Student: What is the starting design, and how does it sit? It is a nanobody against an unannotated protein, possibly a single domain, from an unclassified Lentimonas.

Target: MSSASTYKTTTAPHRRSTPKPKEFTPTAANIQALREALSLSKAAFAREVGVSPASINNWEKKTGTLNIHPDSLKKLKRLYESKEQ

Starting nanobody: EVQLLESGGGLVQPGGSLRLSCAASGRISGRLNYGWFRQAPGKGREFVATITSLLDTTYYGDSVKGRFTISRDNSKNTAYLQMNSLRAEDTAVYYCAAASPEGDDIYAPGSYDYWGQGTQVTVSS

Modelled complex:
Amino acid sequence: MSSASTYKTTTAPHRRSTPKPKEFTPTAANIQALREALSLSKAAFAREVGVSPASINNWEKKTGTLNIHPDSLKKLKRLYESKEQ
Amino acid sequence: EVQLLESGGGLVQPGGSLRLSCAASGRISGRLNYGWFRQAPGKGREFVATITSLLDTTYYGDSVKGRFTISRDNSKNTAYLQMNSLRAEDTAVYYCAAASPEGDDIYAPGSYDYWGQGTQVTVSS
């Protein structure tokens, strides 16, 4: 059977520099990236944030900036800031 | 290797309070989830409380919500269980447990890698 999965990062010729510190914006992609950077499962990540794993699943499926309860957003920002060091 | 040592157990009257401590020592690499479980005679280990490793988010068993508070002091590698409004049914051996942040089911004893030997709490008139 096939086969190893392959991932690639394609570097485009135009620059993509973001020299500024970033405030955490709650998008599906950013939440998934944060969780993966912390090496947490959805269940472990949900427990830190104080939500159900279903909430994490739902957040990671949506488009645009998410409307997340302020208490949860505060915790996401705290996790993001701890990763920044 | 992490060792956990509980202290603070004892005999107390109904309505009283106790504070349990769980001192962690040994090779502590990274932050730990801490949990408290209890076991009354003839019963299995019952989940009491847990505090998560990164944000100190807390969870409690239904029978202790509103009466018990888990906390931690990272500078001392110590977790605490403040037990208020104690009842006879709180009589048990209380065990401290610890796990890495990737622990599966925080309510299940099997998700915790390290255990103390337990401290007896007896609530009696």
């Amino acid at each position: 059977m096939s086969s190893a999965s392959t991932y690639k990062t394609t570097t485009a010729p135009h620059r993509r520099s973001t020299p500024k510190p970033k405030e955490f914006t709650p998008t599906a992609a950013n939440i998934q990236a944060l969780r993966e950077a912390l090496s947490l499962s959805k269940a472990a990540f949900a427990r830190e944030v104080g939500v159900s794993p279903a909430s994490i699943n739902n957040w990671e499926k949506k488009t645009g900036t998410l409307n997340i309860h302020p208490d949860s957003l505060k915790k996401l920002k705290r996790l993001y800031e701890s990763k920044e060091q | 290797e992490v060792q956990l040592l509980e202290s603070g157990g004892g005999l107390v009257q109904p309505g009283g309070s106790l504070r349990l401590s769980c001192a962690a020592s040994g090779r502590i690499s990274g932050r730990l989830n801490y949990g408290w479980f209890r076991q009354a005679p003839g019963k299995g280990r019952e989940f009491v409380a847990t505090i998560t490793s990164l944000l100190d988010t807390t969870y409690y068993g239904d029978s202790v919500k509103g009466r018990f508070t888990i906390s931690r002091d990272n500078s001392k590698n110590t977790a605490y269980l403040q037990m208020n409004s104690l009842r006879a049914e709180d009589t048990a051996v209380y065990y401290c447990a610890a796990a890495s942040p990737e622990g599966d089911d925080i309510y299940a004893p099997g998700s915790y890698d390290y255990w103390g030997q337990g401290t007896q709490v007896t609530v009696s008139s």

Tutor: All structures and binding changes here come from computer predictions, not the lab. Numbering is sequential along each chain, not an antibody scheme.

The nanobody sits against the target's helical residues Arg47 and Glu48. In CDR2, Thr52, Ser53, Leu54, Leu55 and Thr57 hydrogen-bond to Glu48, and the two leucines also touch the target's Leu79. Tyr59 and the CDR3 residues Gly103, Asp104 and Ile106 gather around Arg47. This design is our first baseline, the best so far against which a trial is judged.

Student: Can Thr52Ile + Ser53Ala + Asp104His in the nanobody be regarded as beneficial for engaging the target?

Tutor: No, it is predicted to be highly detrimental. Thr52 and Ser53 lose hydroxyls suited to bonding with the target's Glu48, and Asp104, whose backbone bonds to Arg47, becomes a ring. No reliable pose emerges, and the blame cannot be divided among the three.

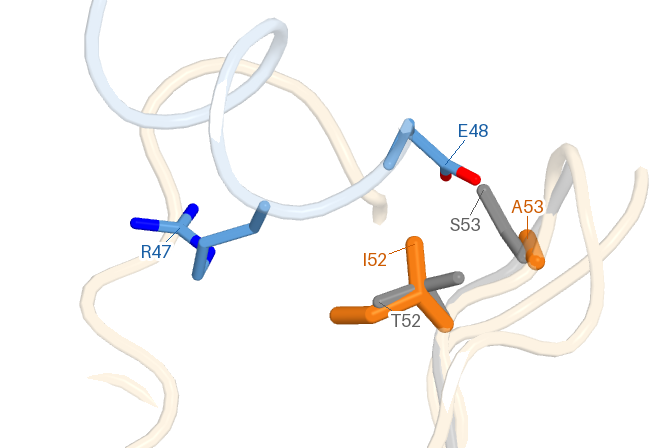
Thr52Ile and Ser53Ala laid onto the baseline pose near Arg47 and Glu48, with old side chains gray, new ones orange and target residues blue. Here and below, any dashes link polar atoms that lie close in one sampled model; some don't hold up in repeat predictions, and the text doesn't count them.

Student: Should I expect Thr52Leu alone to boost binding?

Tutor: No, expect a steep decline. Thr52 lies against the target's Arg47 and Glu48 and hydrogen-bonds to the latter. Leucine is larger and has no hydroxyl, and the model cannot place the variant with confidence. This baseline may depend on that bond or lack room for leucine.

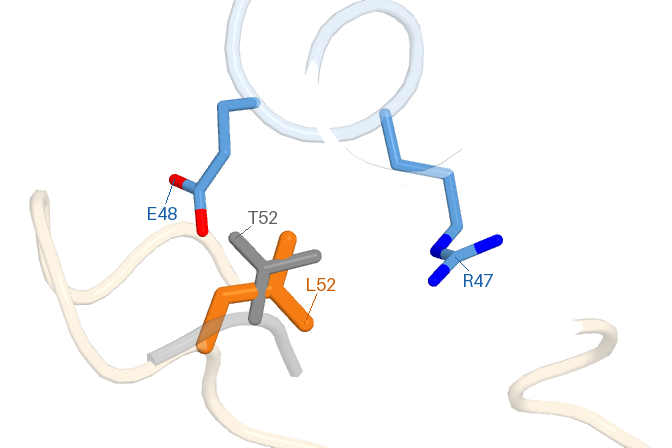
Thr52Leu beside the target's Arg47 and Glu48.

Student: Is the Ala108Asp variant going to bind worse?

Tutor: No, about equally, by prediction. Neither residue at this CDR3 position keeps in contact with the target, so the new charge presumably has nothing to act on.

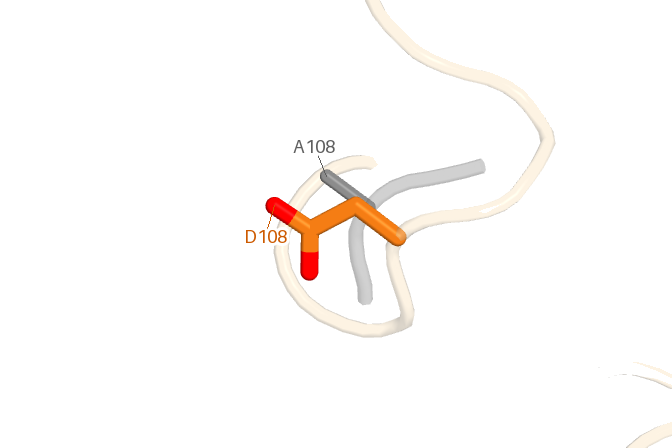
Ala108Asp, with no target residue close enough to show.

Student: Is Leu55Lys predicted to improve on the baseline?

Tutor: No, it is a large step backward. Leu55 in CDR2 nestles against the target's Glu48, Lys75, Arg78 and Leu79, whereas the lysine variant has no dependable pose. A likely reason is that leucine suits Leu79 and the hydrocarbon stems of the charged residues, while lysine brings a positive charge near two others.

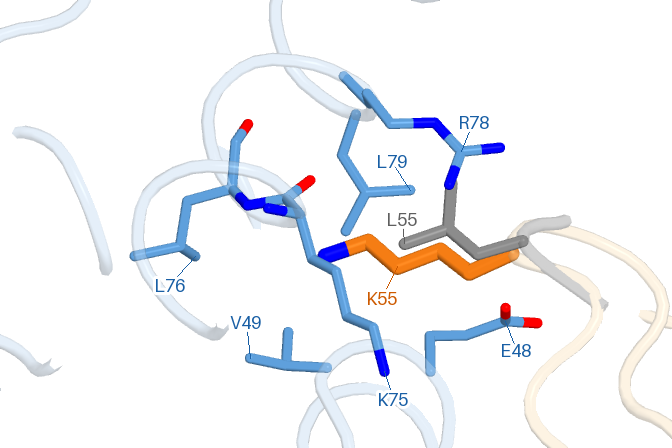
Leu55Lys laid onto the baseline pose, among the target's Glu48, Lys75, Arg78 and Leu79.

Student: Can Asp56Gly + Thr57Ser + Ser100Glu be regarded as beneficial?

Tutor: No, it is predicted to be detrimental. In CDR2, Asp56 only grazes the target's Glu48, while Thr57 rests on it and bonds to its backbone. Ser100 in CDR3 has no lasting contact. Glycine might loosen the loop, but the pose is uncertain and no substitution is isolated.

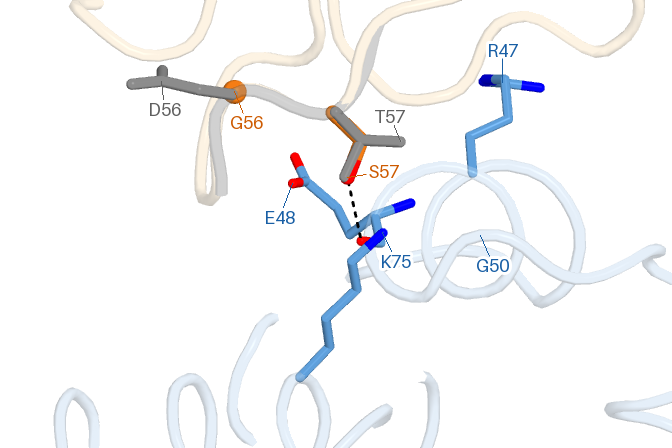
Thr57Ser and Asp56Gly near the target's Arg47, Glu48, Gly50 and Lys75.

Student: Should I expect Thr52Asn + Leu54Glu + Tyr59Trp to boost binding?

Tutor: No, expect a sharp decline, with no trustworthy pose. Thr52 bonds to the target's Glu48, Leu54 touches Glu48 and Leu79, and Tyr59 bonds to the backbone of Arg47. Glutamate could repel Glu48, and tryptophan lacks tyrosine's hydroxyl, but any of the three might be responsible.

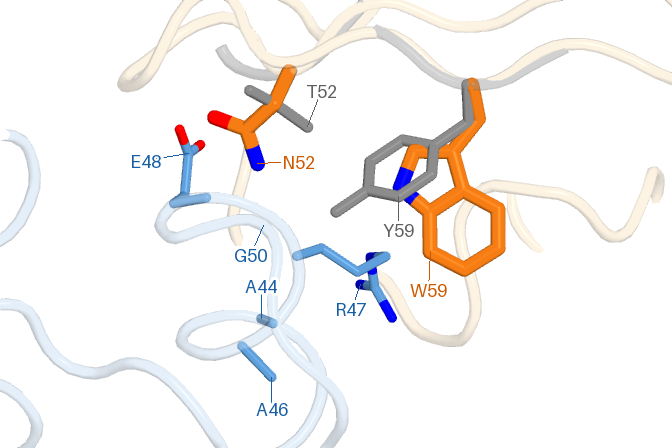
Tyr59Trp and Thr52Asn laid onto the baseline pose, near the target's Ala44, Arg47 and Glu48.

Student: Is the Ser100Arg variant going to bind worse?

Tutor: No, the prediction is about equal. Arginine, like serine, finds no consistent partner on the target. The nanobody's Leu55 stops packing against Glu48, apparently at little cost.

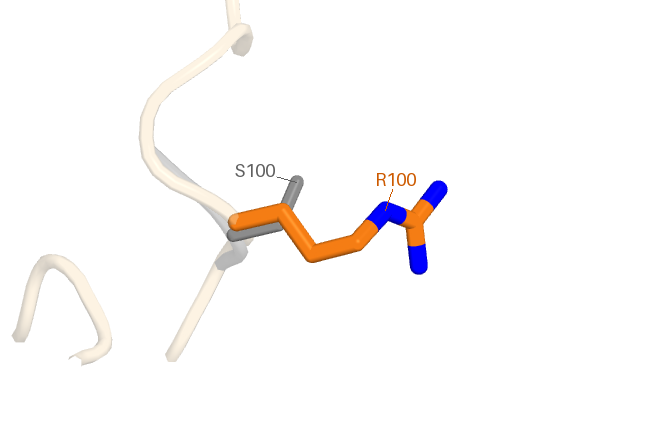
Ser100Arg, with no target residue near enough to draw.

Student: Is Asn33Lys + Leu55Asp + Gly103Tyr predicted to be an improvement?

Tutor: No, it is a major step backward, and the variant cannot be placed reliably. Asn33 in CDR1 just brushes the target's Glu48, and Gly103 bonds to Arg47 through its backbone. Aspartate at 55 is a natural suspect, since it replaces hydrophobic packing with a charge near Glu48, but this trial does not isolate it.

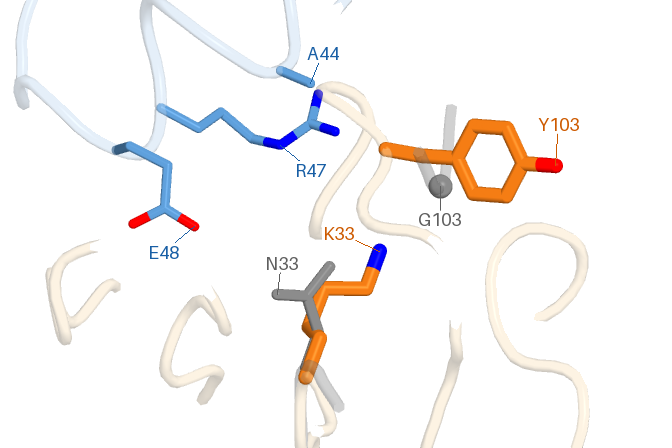
Gly103Tyr and Asn33Lys laid onto the baseline pose, near the target's Ala44, Arg47 and Glu48.

Student: Can Gly103Tyr by itself be regarded as beneficial?

Tutor: No, it is predicted to be inconsequential. The backbone bond to the target's Arg47 disappears, and tyrosine makes only glancing contact with Ala44. Position 103 seems to tolerate bulk, which points suspicion for the previous result toward the other two substitutions.

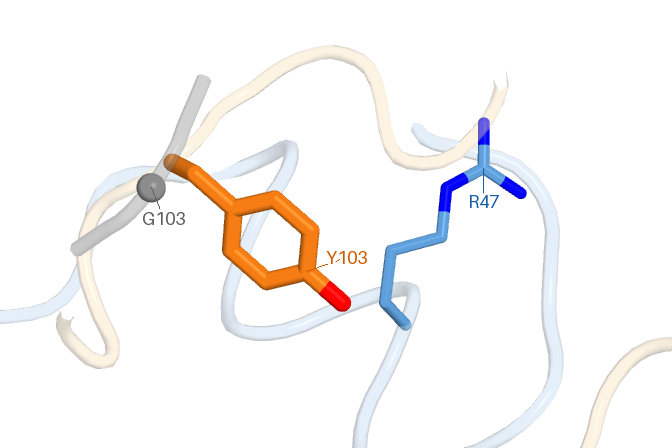
Gly103Tyr beside the target's Arg47.

Student: Should I expect Leu54Ile + Thr57Ser + Pro101Arg to boost binding?

Tutor: Yes, a boost is likely, and this becomes the baseline. The pose shifts. Where Leu54 touched the target's Glu48 and Leu79, Ile54 meets Leu38 and Leu40, a good hydrophobic match. Ser57 bonds to Glu48 itself, where Thr57 bonded to its backbone. In CDR3, Pro101 only skimmed the target, but Arg101 bonds to the backbone of Ser39.

The nanobody's unchanged Glu102 now lies against Ala44 and forms a salt bridge with Arg47. Meanwhile, Ser53 loses its bonds to Glu48, and Thr52 leaves Arg47. The credit belongs to the three substitutions together.

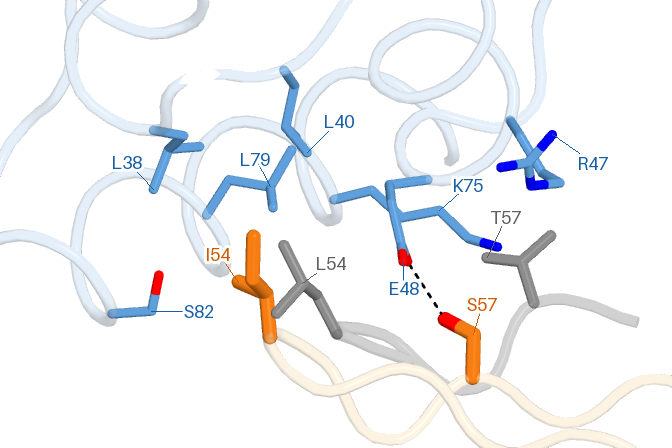
Leu54Ile and Thr57Ser among the target's Leu38, Leu40, Arg47, Glu48 and Leu79.

Student: Is Leu55Pro, on that baseline, going to bind worse?

Tutor: Yes, far worse by prediction, with no convincing pose. Leu55 now rests on the target's Arg78 and Leu79, with a backbone bond to Arg78. Proline has less reach and constrains the backbone, so it probably disrupts this fit.

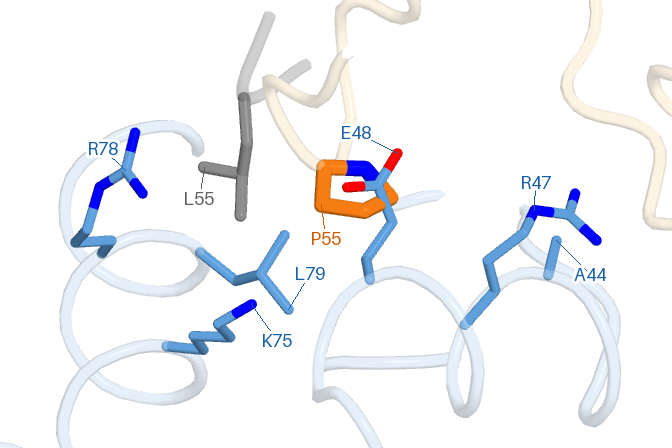
Leu55Pro laid onto the baseline pose, near the target's Glu48, Lys75, Arg78 and Leu79.

Student: Is Leu55Gln predicted to be an improvement?

Tutor: No, it is a big step backward, and the pose is unresolved. Glutamine is uncharged and near leucine in size, but its polar tip is presumably a poor substitute against the target's Leu79 and the stem of Arg78. So positive charge is probably not the whole story with lysine.

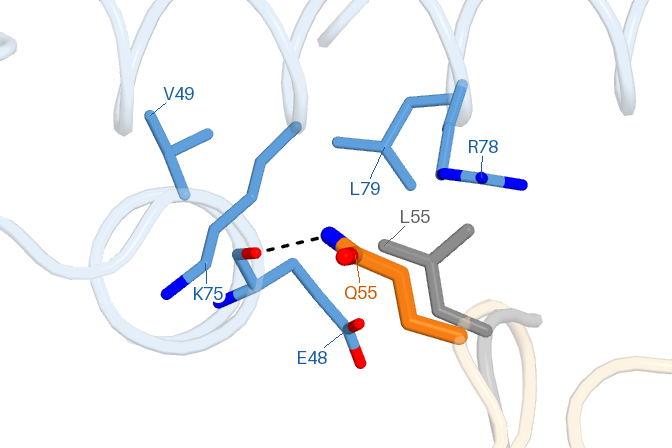
Leu55Gln near the target's Glu48, Lys75, Arg78 and Leu79.

Student: Can Thr52Leu be regarded as beneficial on the current baseline?

Tutor: Yes, it is predicted to be beneficial, and it is carried forward. Threonine's bond to the target's Glu48 goes, and leucine only brushes Arg47 and Glu48, while the nanobody's Glu102 gains contact with Leu40. Leucine's own contacts do not explain the gain.

The same substitution fares very badly in the starting design. Perhaps the shifted pose leaves more room or relies less on that bond. A substitution's value depends on its background.

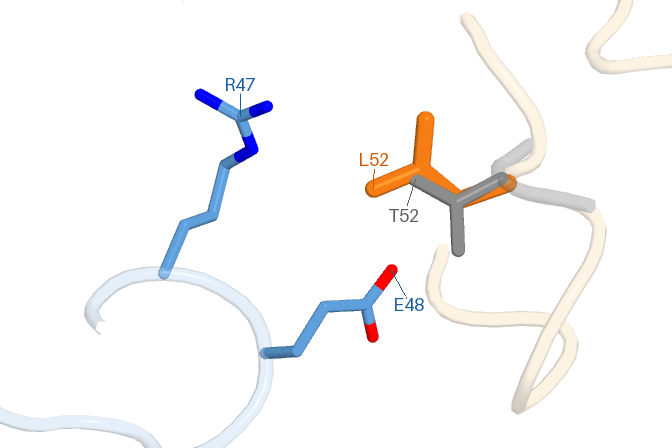
Thr52Leu next to the target's Arg47 and Glu48.

Student: Should I expect Gly103Arg to boost binding?

Tutor: Yes, a boost is likely, and it joins the baseline. Arginine keeps glycine's backbone bond to the target's Arg47 and adds no contact, so the reason is unclear. It could affect the shape of CDR3, though tyrosine's neutral result in the starting design suggests that merely replacing glycine may not suffice.

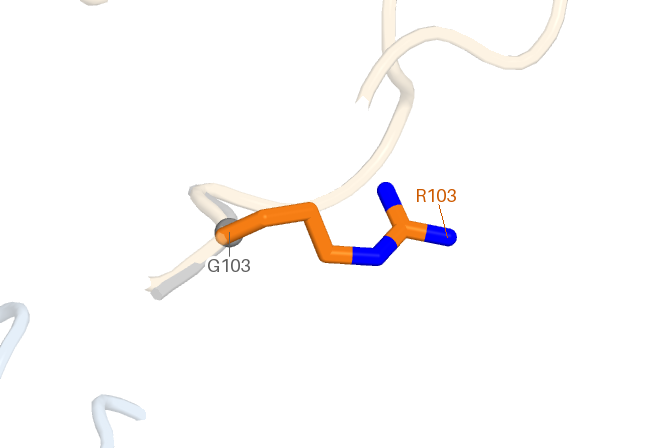
Gly103Arg, with no target residue within drawing range.

Student: Is the Glu102Phe variant going to bind worse?

Tutor: Yes, it is predicted to be much worse, and no firm pose remains. Glu102 fits against the target's Leu40, Ala44, Arg47 and Glu48. Phenylalanine removes a like charge near Glu48, but also the salt bridge to Arg47. The bridge probably matters more, or the ring does not fit.

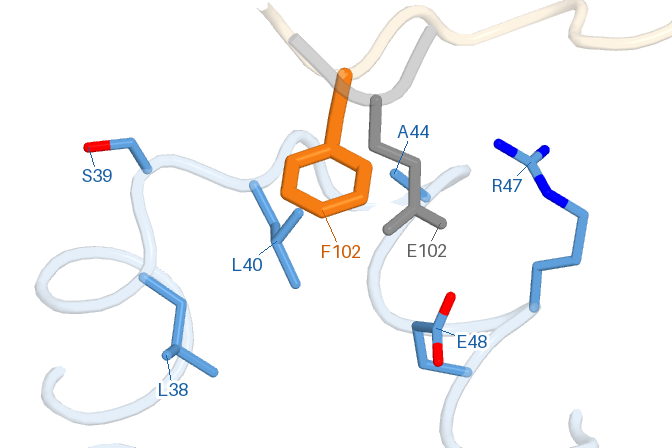
Glu102Phe among the target's Leu40, Ala44, Arg47 and Glu48.

Student: Is Arg103Asn + Asp104Glu + Ile106Phe predicted to be an improvement?

Tutor: No, it is a large step backward, without a credible pose. All three original CDR3 residues contact the target's Arg47, and Asp104 also bonds to Ser41 and touches Ala43. Longer glutamate or bulkier phenylalanine may disturb that fit, and Arg103 is lost too. Their effects cannot be separated.

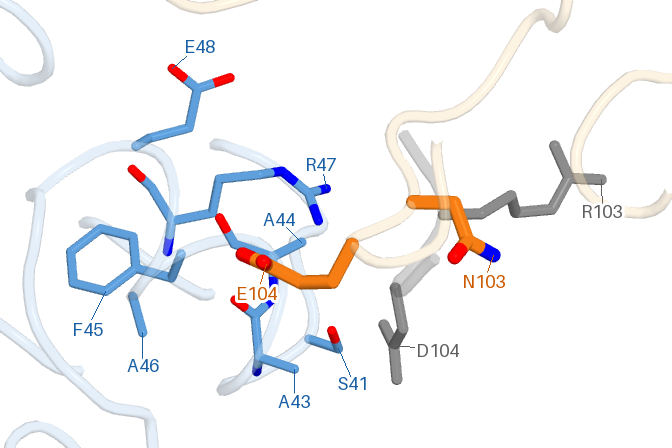
Asp104Glu and Arg103Asn laid onto the baseline pose, near the target's Ser41, Ala43, Ala44 and Arg47.

Student: Can Asp104Asn be regarded as beneficial?

Tutor: No, it is predicted to be strongly detrimental. The pose changes: instead of meeting the target's Ser41, Ala43 and Arg47, Asn104 bonds to the backbones of Ala28, Thr63 and Gly64. Asparagine has nearly the same shape as aspartate, so the carboxylate appears important, perhaps as a better acceptor for Ser41. New hydrogen bonds elsewhere need not mean a better design.

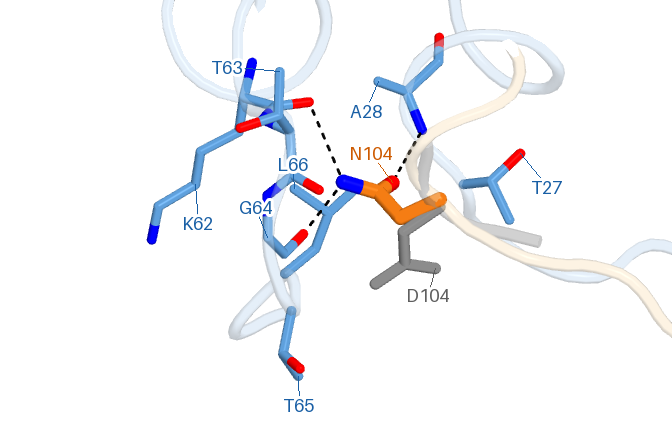
Asp104Asn with the baseline nanobody laid onto the new pose, near the target's Ala28, Thr63 and Gly64.

Student: Should I expect Leu55Gly to boost binding?

Tutor: No, expect a steep decline. Glycine has no side chain to lay against the target's Arg78 and Leu79, and the model settles on no clear pose. Together with lysine, proline and glutamine, this suggests that the site needs a sizeable hydrophobic group.

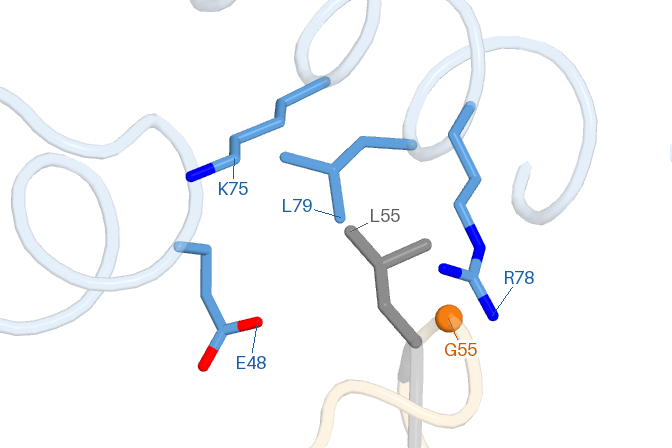
Leu55Gly near the target's Glu48, Lys75, Arg78 and Leu79.

Student: Which design is best overall?

Tutor: The one carrying Thr52Leu + Leu54Ile + Thr57Ser + Pro101Arg + Gly103Arg. It is predicted to bind far better than the start, although its modelled interface is only moderately confident.

Final nanobody: EVQLLESGGGLVQPGGSLRLSCAASGRISGRLNYGWFRQAPGKGREFVATILSILDSTYYGDSVKGRFTISRDNSKNTAYLQMNSLRAEDTAVYYCAAASRERDDIYAPGSYDYWGQGTQVTVSS

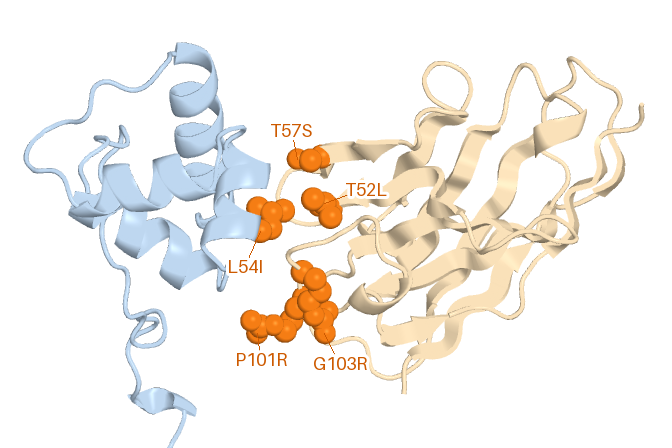
The whole final complex, with the target pale blue, the nanobody pale orange and side chains that differ from the start as orange spheres.

Student: What does this target want from a binder?

Tutor: The predictions favor hydrophobic packing beside a polar network. In CDR2, Ile54 covers the target's Leu38, Leu40 and Leu79, and Leu55 covers Arg78 and Leu79. Ser57 supplies a hydroxyl for Glu48, and Tyr59 lays a ring against Arg47, though neither is tested alone, nor is Ile54.

In CDR3, they favor two acidic side chains: Glu102 for the salt bridge to the target's Arg47, and Asp104 for Ser41. Ile106 and the backbones of 103 and 104 also hold Arg47. Leu52 and Arg103 help in the shifted pose, for reasons the contacts leave open.

Avoid charged, polar or short replacements for Leu55, a phenylalanine at 102, and neutralizing Asp104. Expect little from positions 100 and 108, where single substitutions make no lasting contact, and reconsider a substitution when the pose changes.